# Designing a nanobody against a DUF6594 protein

The target is a DUF6594 domain-containing protein from Hypocreales.

Target sequence: MDVENGTGREGFPRLARRMAETPDYETFVFRKFDRLSARNLLHLESKLAYLEWQLDKADEQAAASPDNETLRSLRVWEAFEENSKHAGRLEQTRMKIAEDIRETLKEYRKICCIVS

Starting nanobody, numbered sequentially: QVQLQESGGGLVQAGGSLRLSCAASGSFDYETILTWYRQAPGKQREWVATMFSYGLLSYASSVEGRFTLSRDNAKNTVYLQMNSLKPEDTAVYYCNLATRGTEYWGQGTQVTVSS

All structures and binding effects here are predictions from computer-built interfaces, not measurements.

## Round 1

Q: What does asparagine in place of Ser53, in the binder's CDR2 loop, do?

A: It is predicted to be neutral, so the starting design remains the running best. Asparagine keeps the backbone hydrogen bond to target Gln54 and adds packing there, but binder Glu31 loses its hydrogen bond to target Tyr50.

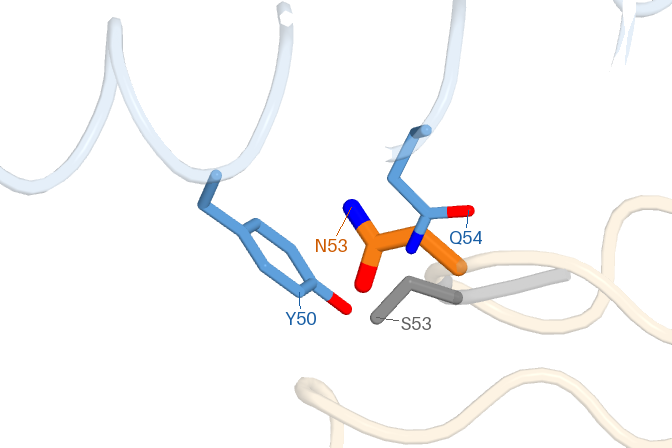
Asparagine (new, orange) in place of Ser53 (old, gray), with target Tyr50 and Gln54 (blue). Each close-up shows one of several predicted models, with close polar atoms joined by dashes; the discussion ignores those that don't recur across predictions.

## Round 2

Q: How does leucine in place of Ile33, in CDR1, fare?

A: The calculation favors it, and it becomes the running best. Leucine still rests against target Trp53 and Lys57 but leaves Gln54. Binder framework residues Glu46 and Trp47 gain contacts with target Pro66 and Ala64, respectively, which may outweigh hydrogen bonds lost elsewhere.

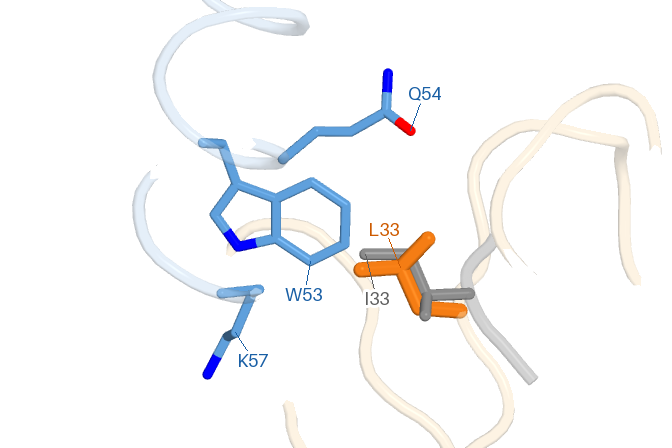
Leucine in place of Ile33, with target Trp53, Gln54 and Lys57.

## Round 3

Q: What follows from tryptophan in place of both Glu31 (CDR1) and Glu103 (CDR3), with phenylalanine in place of Ser53?

A: The predicted effect is strongly negative, and the mutations are dropped. The model cannot place this binder reliably. Three bulky rings may be hard to fit, and they cannot reproduce binder Glu103's salt bridge to target Lys57.

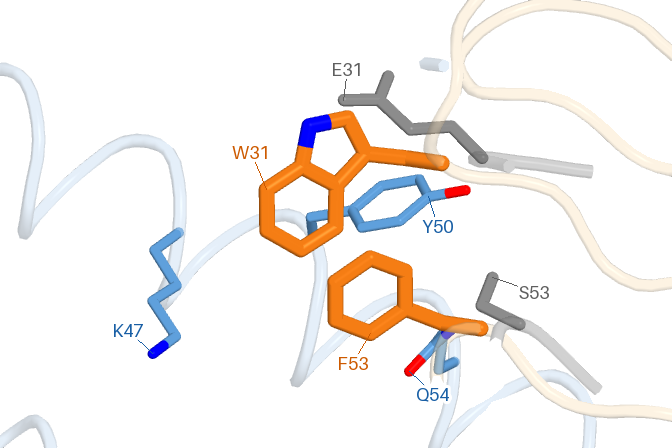
Phenylalanine in place of Ser53 and tryptophan in place of Glu31, with target Lys47, Tyr50 and Gln54.

## Round 4

Q: What about aspartate in place of Glu103?

A: The calculation sees little difference, and the running best stands. The shorter acid still pairs with target Lys57 and still lies near the like-charged Glu60, suggesting that either length serves.

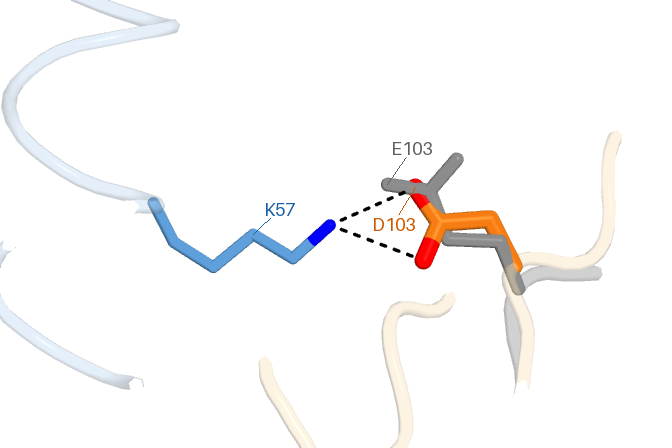
Aspartate in place of Glu103, with target Lys57.

## Round 5

Q: What happens with glycine in place of Tyr30, leucine in place of Phe52 and aspartate in place of Ser53?

A: The set is predicted to destabilize the complex and is discarded. Binder Phe52 lay against target Ala58, Leu90, Thr93 and Ile97, whereas leucine reaches only Thr93, probably leaving this largely nonpolar patch underfilled. Binder positions 30 and 53 also lose hydrogen bonds to target Tyr50.

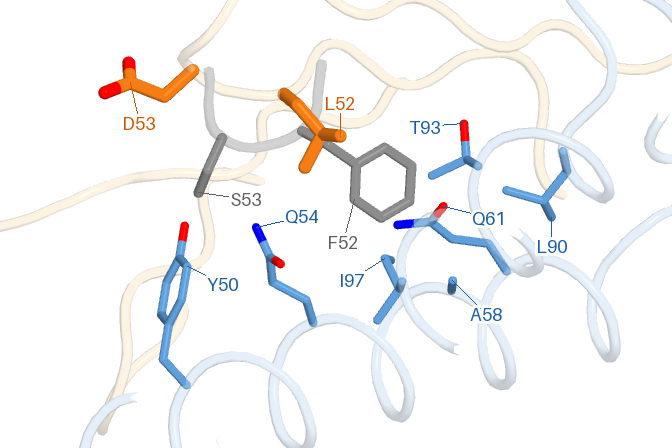
Leucine in place of Phe52 and aspartate in place of Ser53, with target residues including Tyr50, Leu90 and Thr93.

## Round 6

Q: How does the binder fare with glutamine in place of Phe52, tyrosine in place of Ser58 and isoleucine in place of Thr99?

A: By the model, it is far less likely to bind, and the running best is unchanged. No dependable binding geometry emerges. Binder Phe52 and Ser58 both met target Leu90 and Thr93, so removing one ring and adding another nearby may spoil that fit.

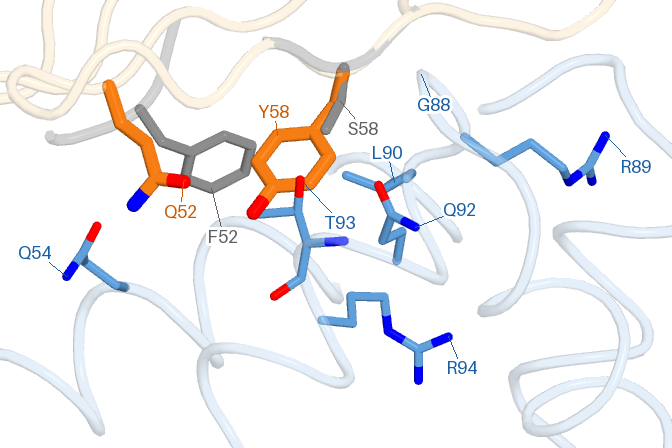
Tyrosine in place of Ser58 and glutamine in place of Phe52, overlaid on the earlier pose, with target residues including Leu90 and Thr93.

## Round 7

Q: What comes of glutamate in place of Phe52, asparagine in place of Ser53 and glycine in place of Ala98?

A: The calculation strongly disfavors them, and none is kept. Glutamate only grazes target Gln54 and Thr93, and a charge probably suits the ring's nonpolar site poorly. The other mutations give up a hydrogen bond to target Tyr50 and packing against target Trp53.

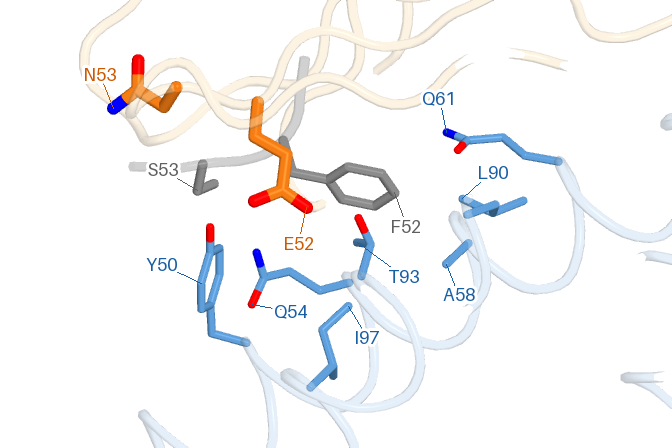
Glutamate in place of Phe52 and asparagine in place of Ser53, with target residues including Tyr50, Gln54 and Thr93.

## Round 8

Q: What is the effect of aspartate in place of Thr32, glutamate in place of Thr35 and threonine in place of Ser58?

A: The predicted effect is negative, so the running best stays. Binder position 35 trades a hydrogen bond to target Gln61 for a salt bridge to Lys57. Binder Thr58 picks up that glutamine, while Asp32 makes no lasting contact. The framework contacts with target Ala64 and Pro66 disappear, perhaps costing more than the new ones supply.

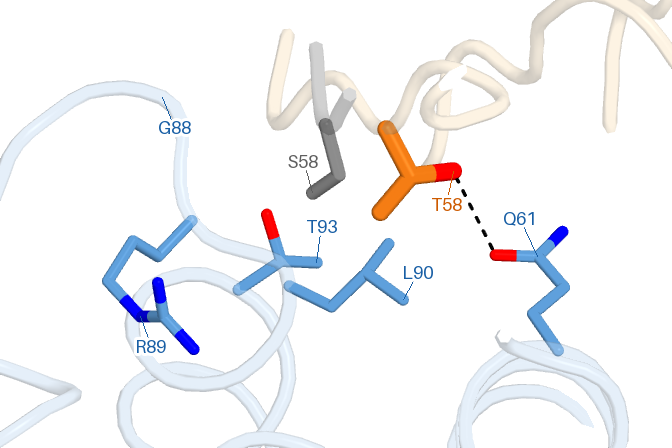
Threonine in place of Ser58, with target residues including Gln61, Leu90 and Thr93.

## Round 9

Q: What about valine in place of Thr32, tyrosine in place of Leu33 and tryptophan in place of Ser53?

A: They are predicted to be deleterious and are set aside. Tyrosine adds contact with target Gln54, and valine stays off the interface. Tryptophan merely brushes target Tyr50, where serine made a hydrogen bond, so its bulk seems to buy little.

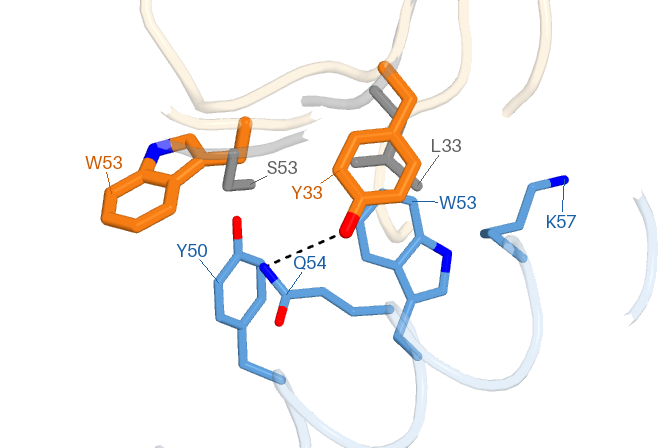
Tyrosine in place of Leu33 and tryptophan in place of Ser53, with target Tyr50, Trp53, Gln54 and Lys57.

## Round 10

Q: What results from lysine in place of Glu31, glycine in place of Thr102 and aspartate in place of Glu103?

A: Together they are predicted to stabilize the complex, and all enter the running best. Their own contacts do not explain why: lysine still leans on target Tyr50, aspartate pairs with target Lys57, and glycine has no steady partner. Elsewhere, binder Ala60 and Ala98 gain packing against target Pro66 and Lys57, respectively.

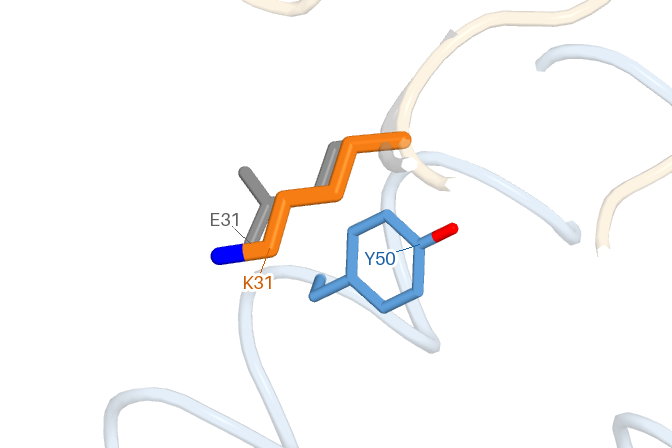
Lysine in place of Glu31, with target Tyr50.

## Round 11

Q: How do glutamine in place of Lys31, tryptophan in place of Leu33 and leucine in place of Arg100 fare?

A: The model makes binding far less likely, so they are not retained. Glutamine and leucine both contact target Tyr50, while tryptophan leaves target Trp53 and reaches Ala58 and Ile97. It may crowd binder Phe52, which loses its own contact with target Ala58.

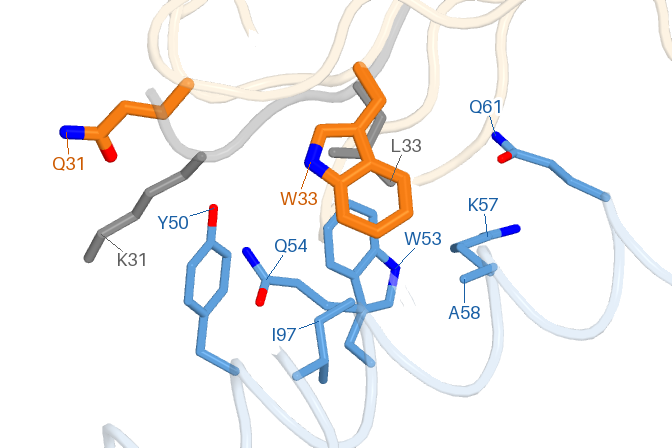
Tryptophan in place of Leu33 and glutamine in place of Lys31, with target residues including Tyr50, Ala58 and Ile97.

## Round 12

Q: What happens with isoleucine in place of Leu33, aspartate in place of Thr99 and proline in place of Arg100?

A: The predicted effect is neutral, leaving the running best as it is. Isoleucine touches the same residues as leucine, and aspartate, like threonine, only skims target Trp53. Proline adds packing against target Tyr50, possibly offsetting binder Ser53's lost hydrogen bond there.

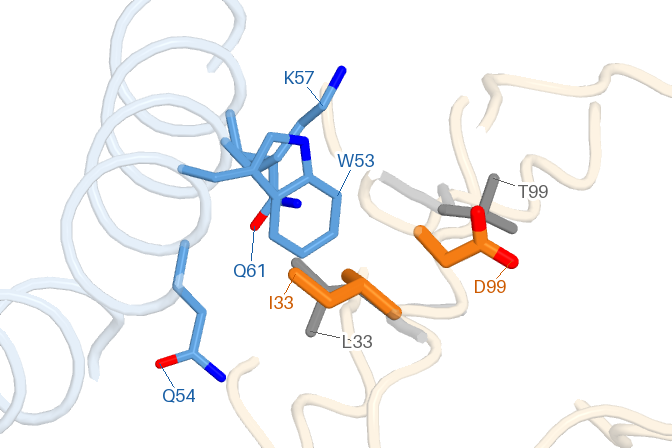
Isoleucine in place of Leu33 and aspartate in place of Thr99, with target Trp53, Gln54, Lys57 and Gln61.

## Round 13

Q: What follows from tryptophan in place of Lys31, valine in place of Thr50 and arginine in place of Ser58?

A: This combination is predicted to be highly deleterious and is dropped. Its position on the target is uncertain. Removing the CDR2 hydroxyls that bonded to target Gln61 and Thr93 is one plausible cause, and added bulk is another.

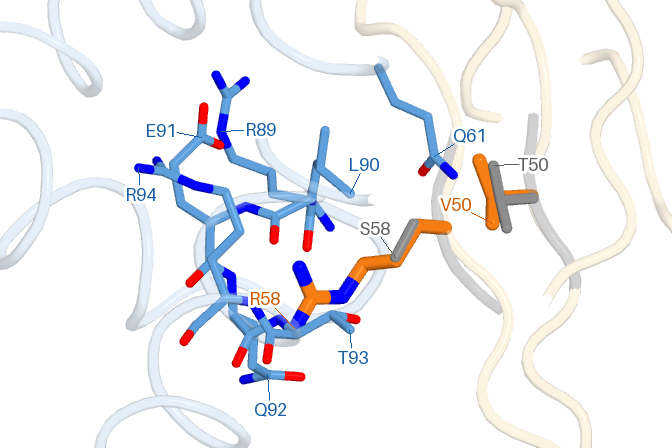
Arginine in place of Ser58 and valine in place of Thr50, overlaid on the earlier pose, with target residues including Gln61 and Thr93.

## Round 14

Q: What comes of serine in place of Tyr30, glutamine in place of Leu33 and aspartate in place of Ser53?

A: The trio is predicted to be beneficial and gives a new running best. Glutamine exchanges leucine's packing for hydrogen bonds to target Gln61 and the Gln54 backbone. Aspartate keeps a hydrogen bond to target Tyr50, while binder position 30 loses one. Glutamine's amide, both donor and acceptor, may suit these polar partners, though its contribution is not isolated.

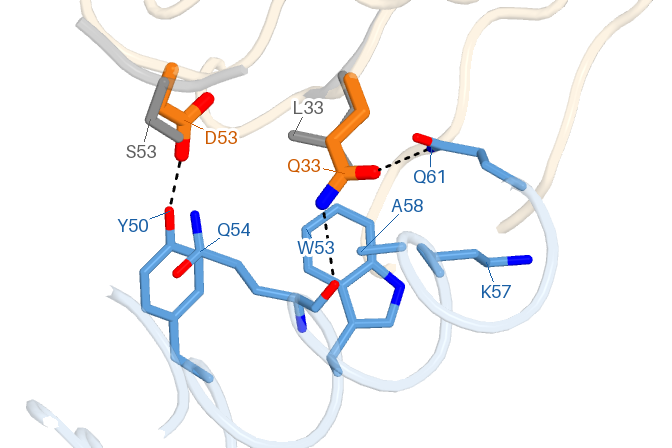
Glutamine in place of Leu33 and aspartate in place of Ser53, with target residues including Tyr50, Gln54 and Gln61.

## Round 15

Q: What is the effect of glycine in place of both Phe52 and Leu56, with isoleucine in place of Arg100?

A: The variant is disfavored by the calculation, and the running best holds. Neither glycine keeps a steady contact, and isoleucine retains target Trp53 but loses Tyr50. Binder Leu56 had hardly reached the target, so losing Phe52's packing probably matters more.

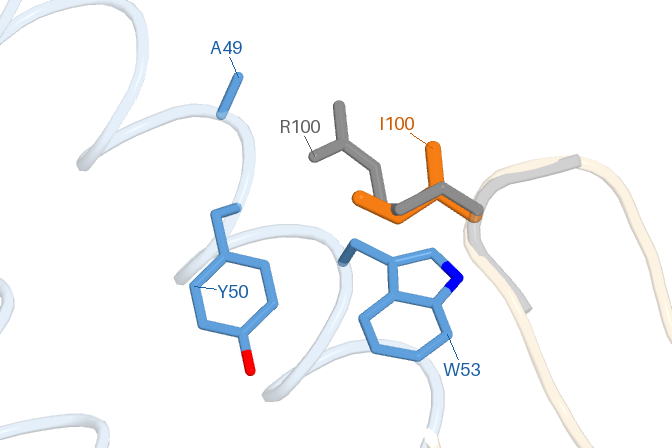
Isoleucine in place of Arg100, with target Ala49, Tyr50 and Trp53.

## Round 16

Q: How do valine in place of Lys31, arginine in place of Leu57 and isoleucine in place of Arg100 fare?

A: They are predicted to destabilize the complex and are not kept. Binder positions 31 and 57 keep the same partners. Isoleucine again misses target Tyr50, which may contribute.

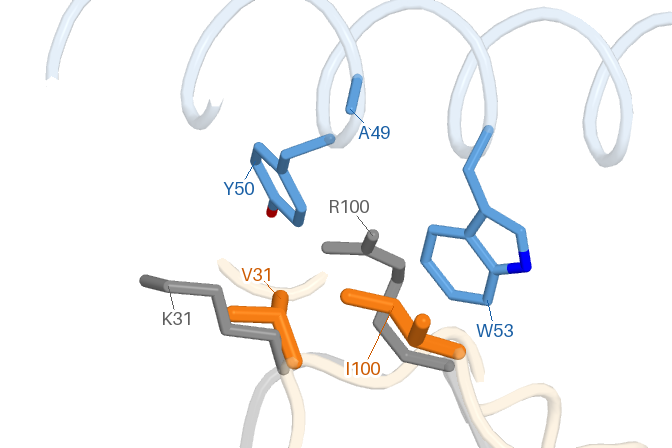
Isoleucine in place of Arg100 and valine in place of Lys31, with target Ala49, Tyr50 and Trp53.

## What this target wants

The overall best comes from round 14, and the calculation strongly favors it over the start. It carries Ser30, Lys31, Gln33, Asp53, Gly102 and Asp103.

Final sequence: QVQLQESGGGLVQAGGSLRLSCAASGSFDSKTQLTWYRQAPGKQREWVATMFDYGLLSYASSVEGRFTLSRDNAKNTVYLQMNSLKPEDTAVYYCNLATRGGDYWGQGTQVTVSS

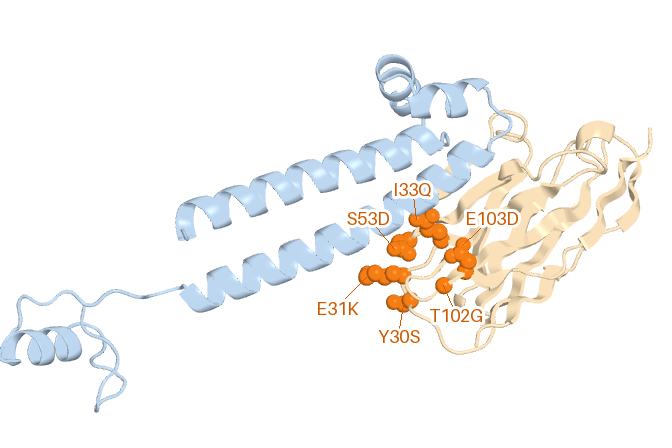
The final complex, with the target pale blue, the binder pale orange and side chains that differ from the start as orange spheres.

The predictions favor a binder with aromatic Phe52 against target Ala58, Leu90 and Thr93, supported by polar side chains: Gln33, Thr35 and Thr50 for target Gln61, small Ser58 for target Thr93, and a compact residue such as Asp53 for target Tyr50. The favored designs also keep an acid at binder position 103 for target Lys57, Arg100 against target Trp53, and framework Glu46 and Trp47 against target Pro66 and Ala64.

Most mutations came in groups, so individual preferences are inferred. With that caution, the predictions argue against replacing binder Phe52, enlarging Ser58, putting leucine or isoleucine at position 100, or placing bulky aromatics at positions 31, 33 or 53.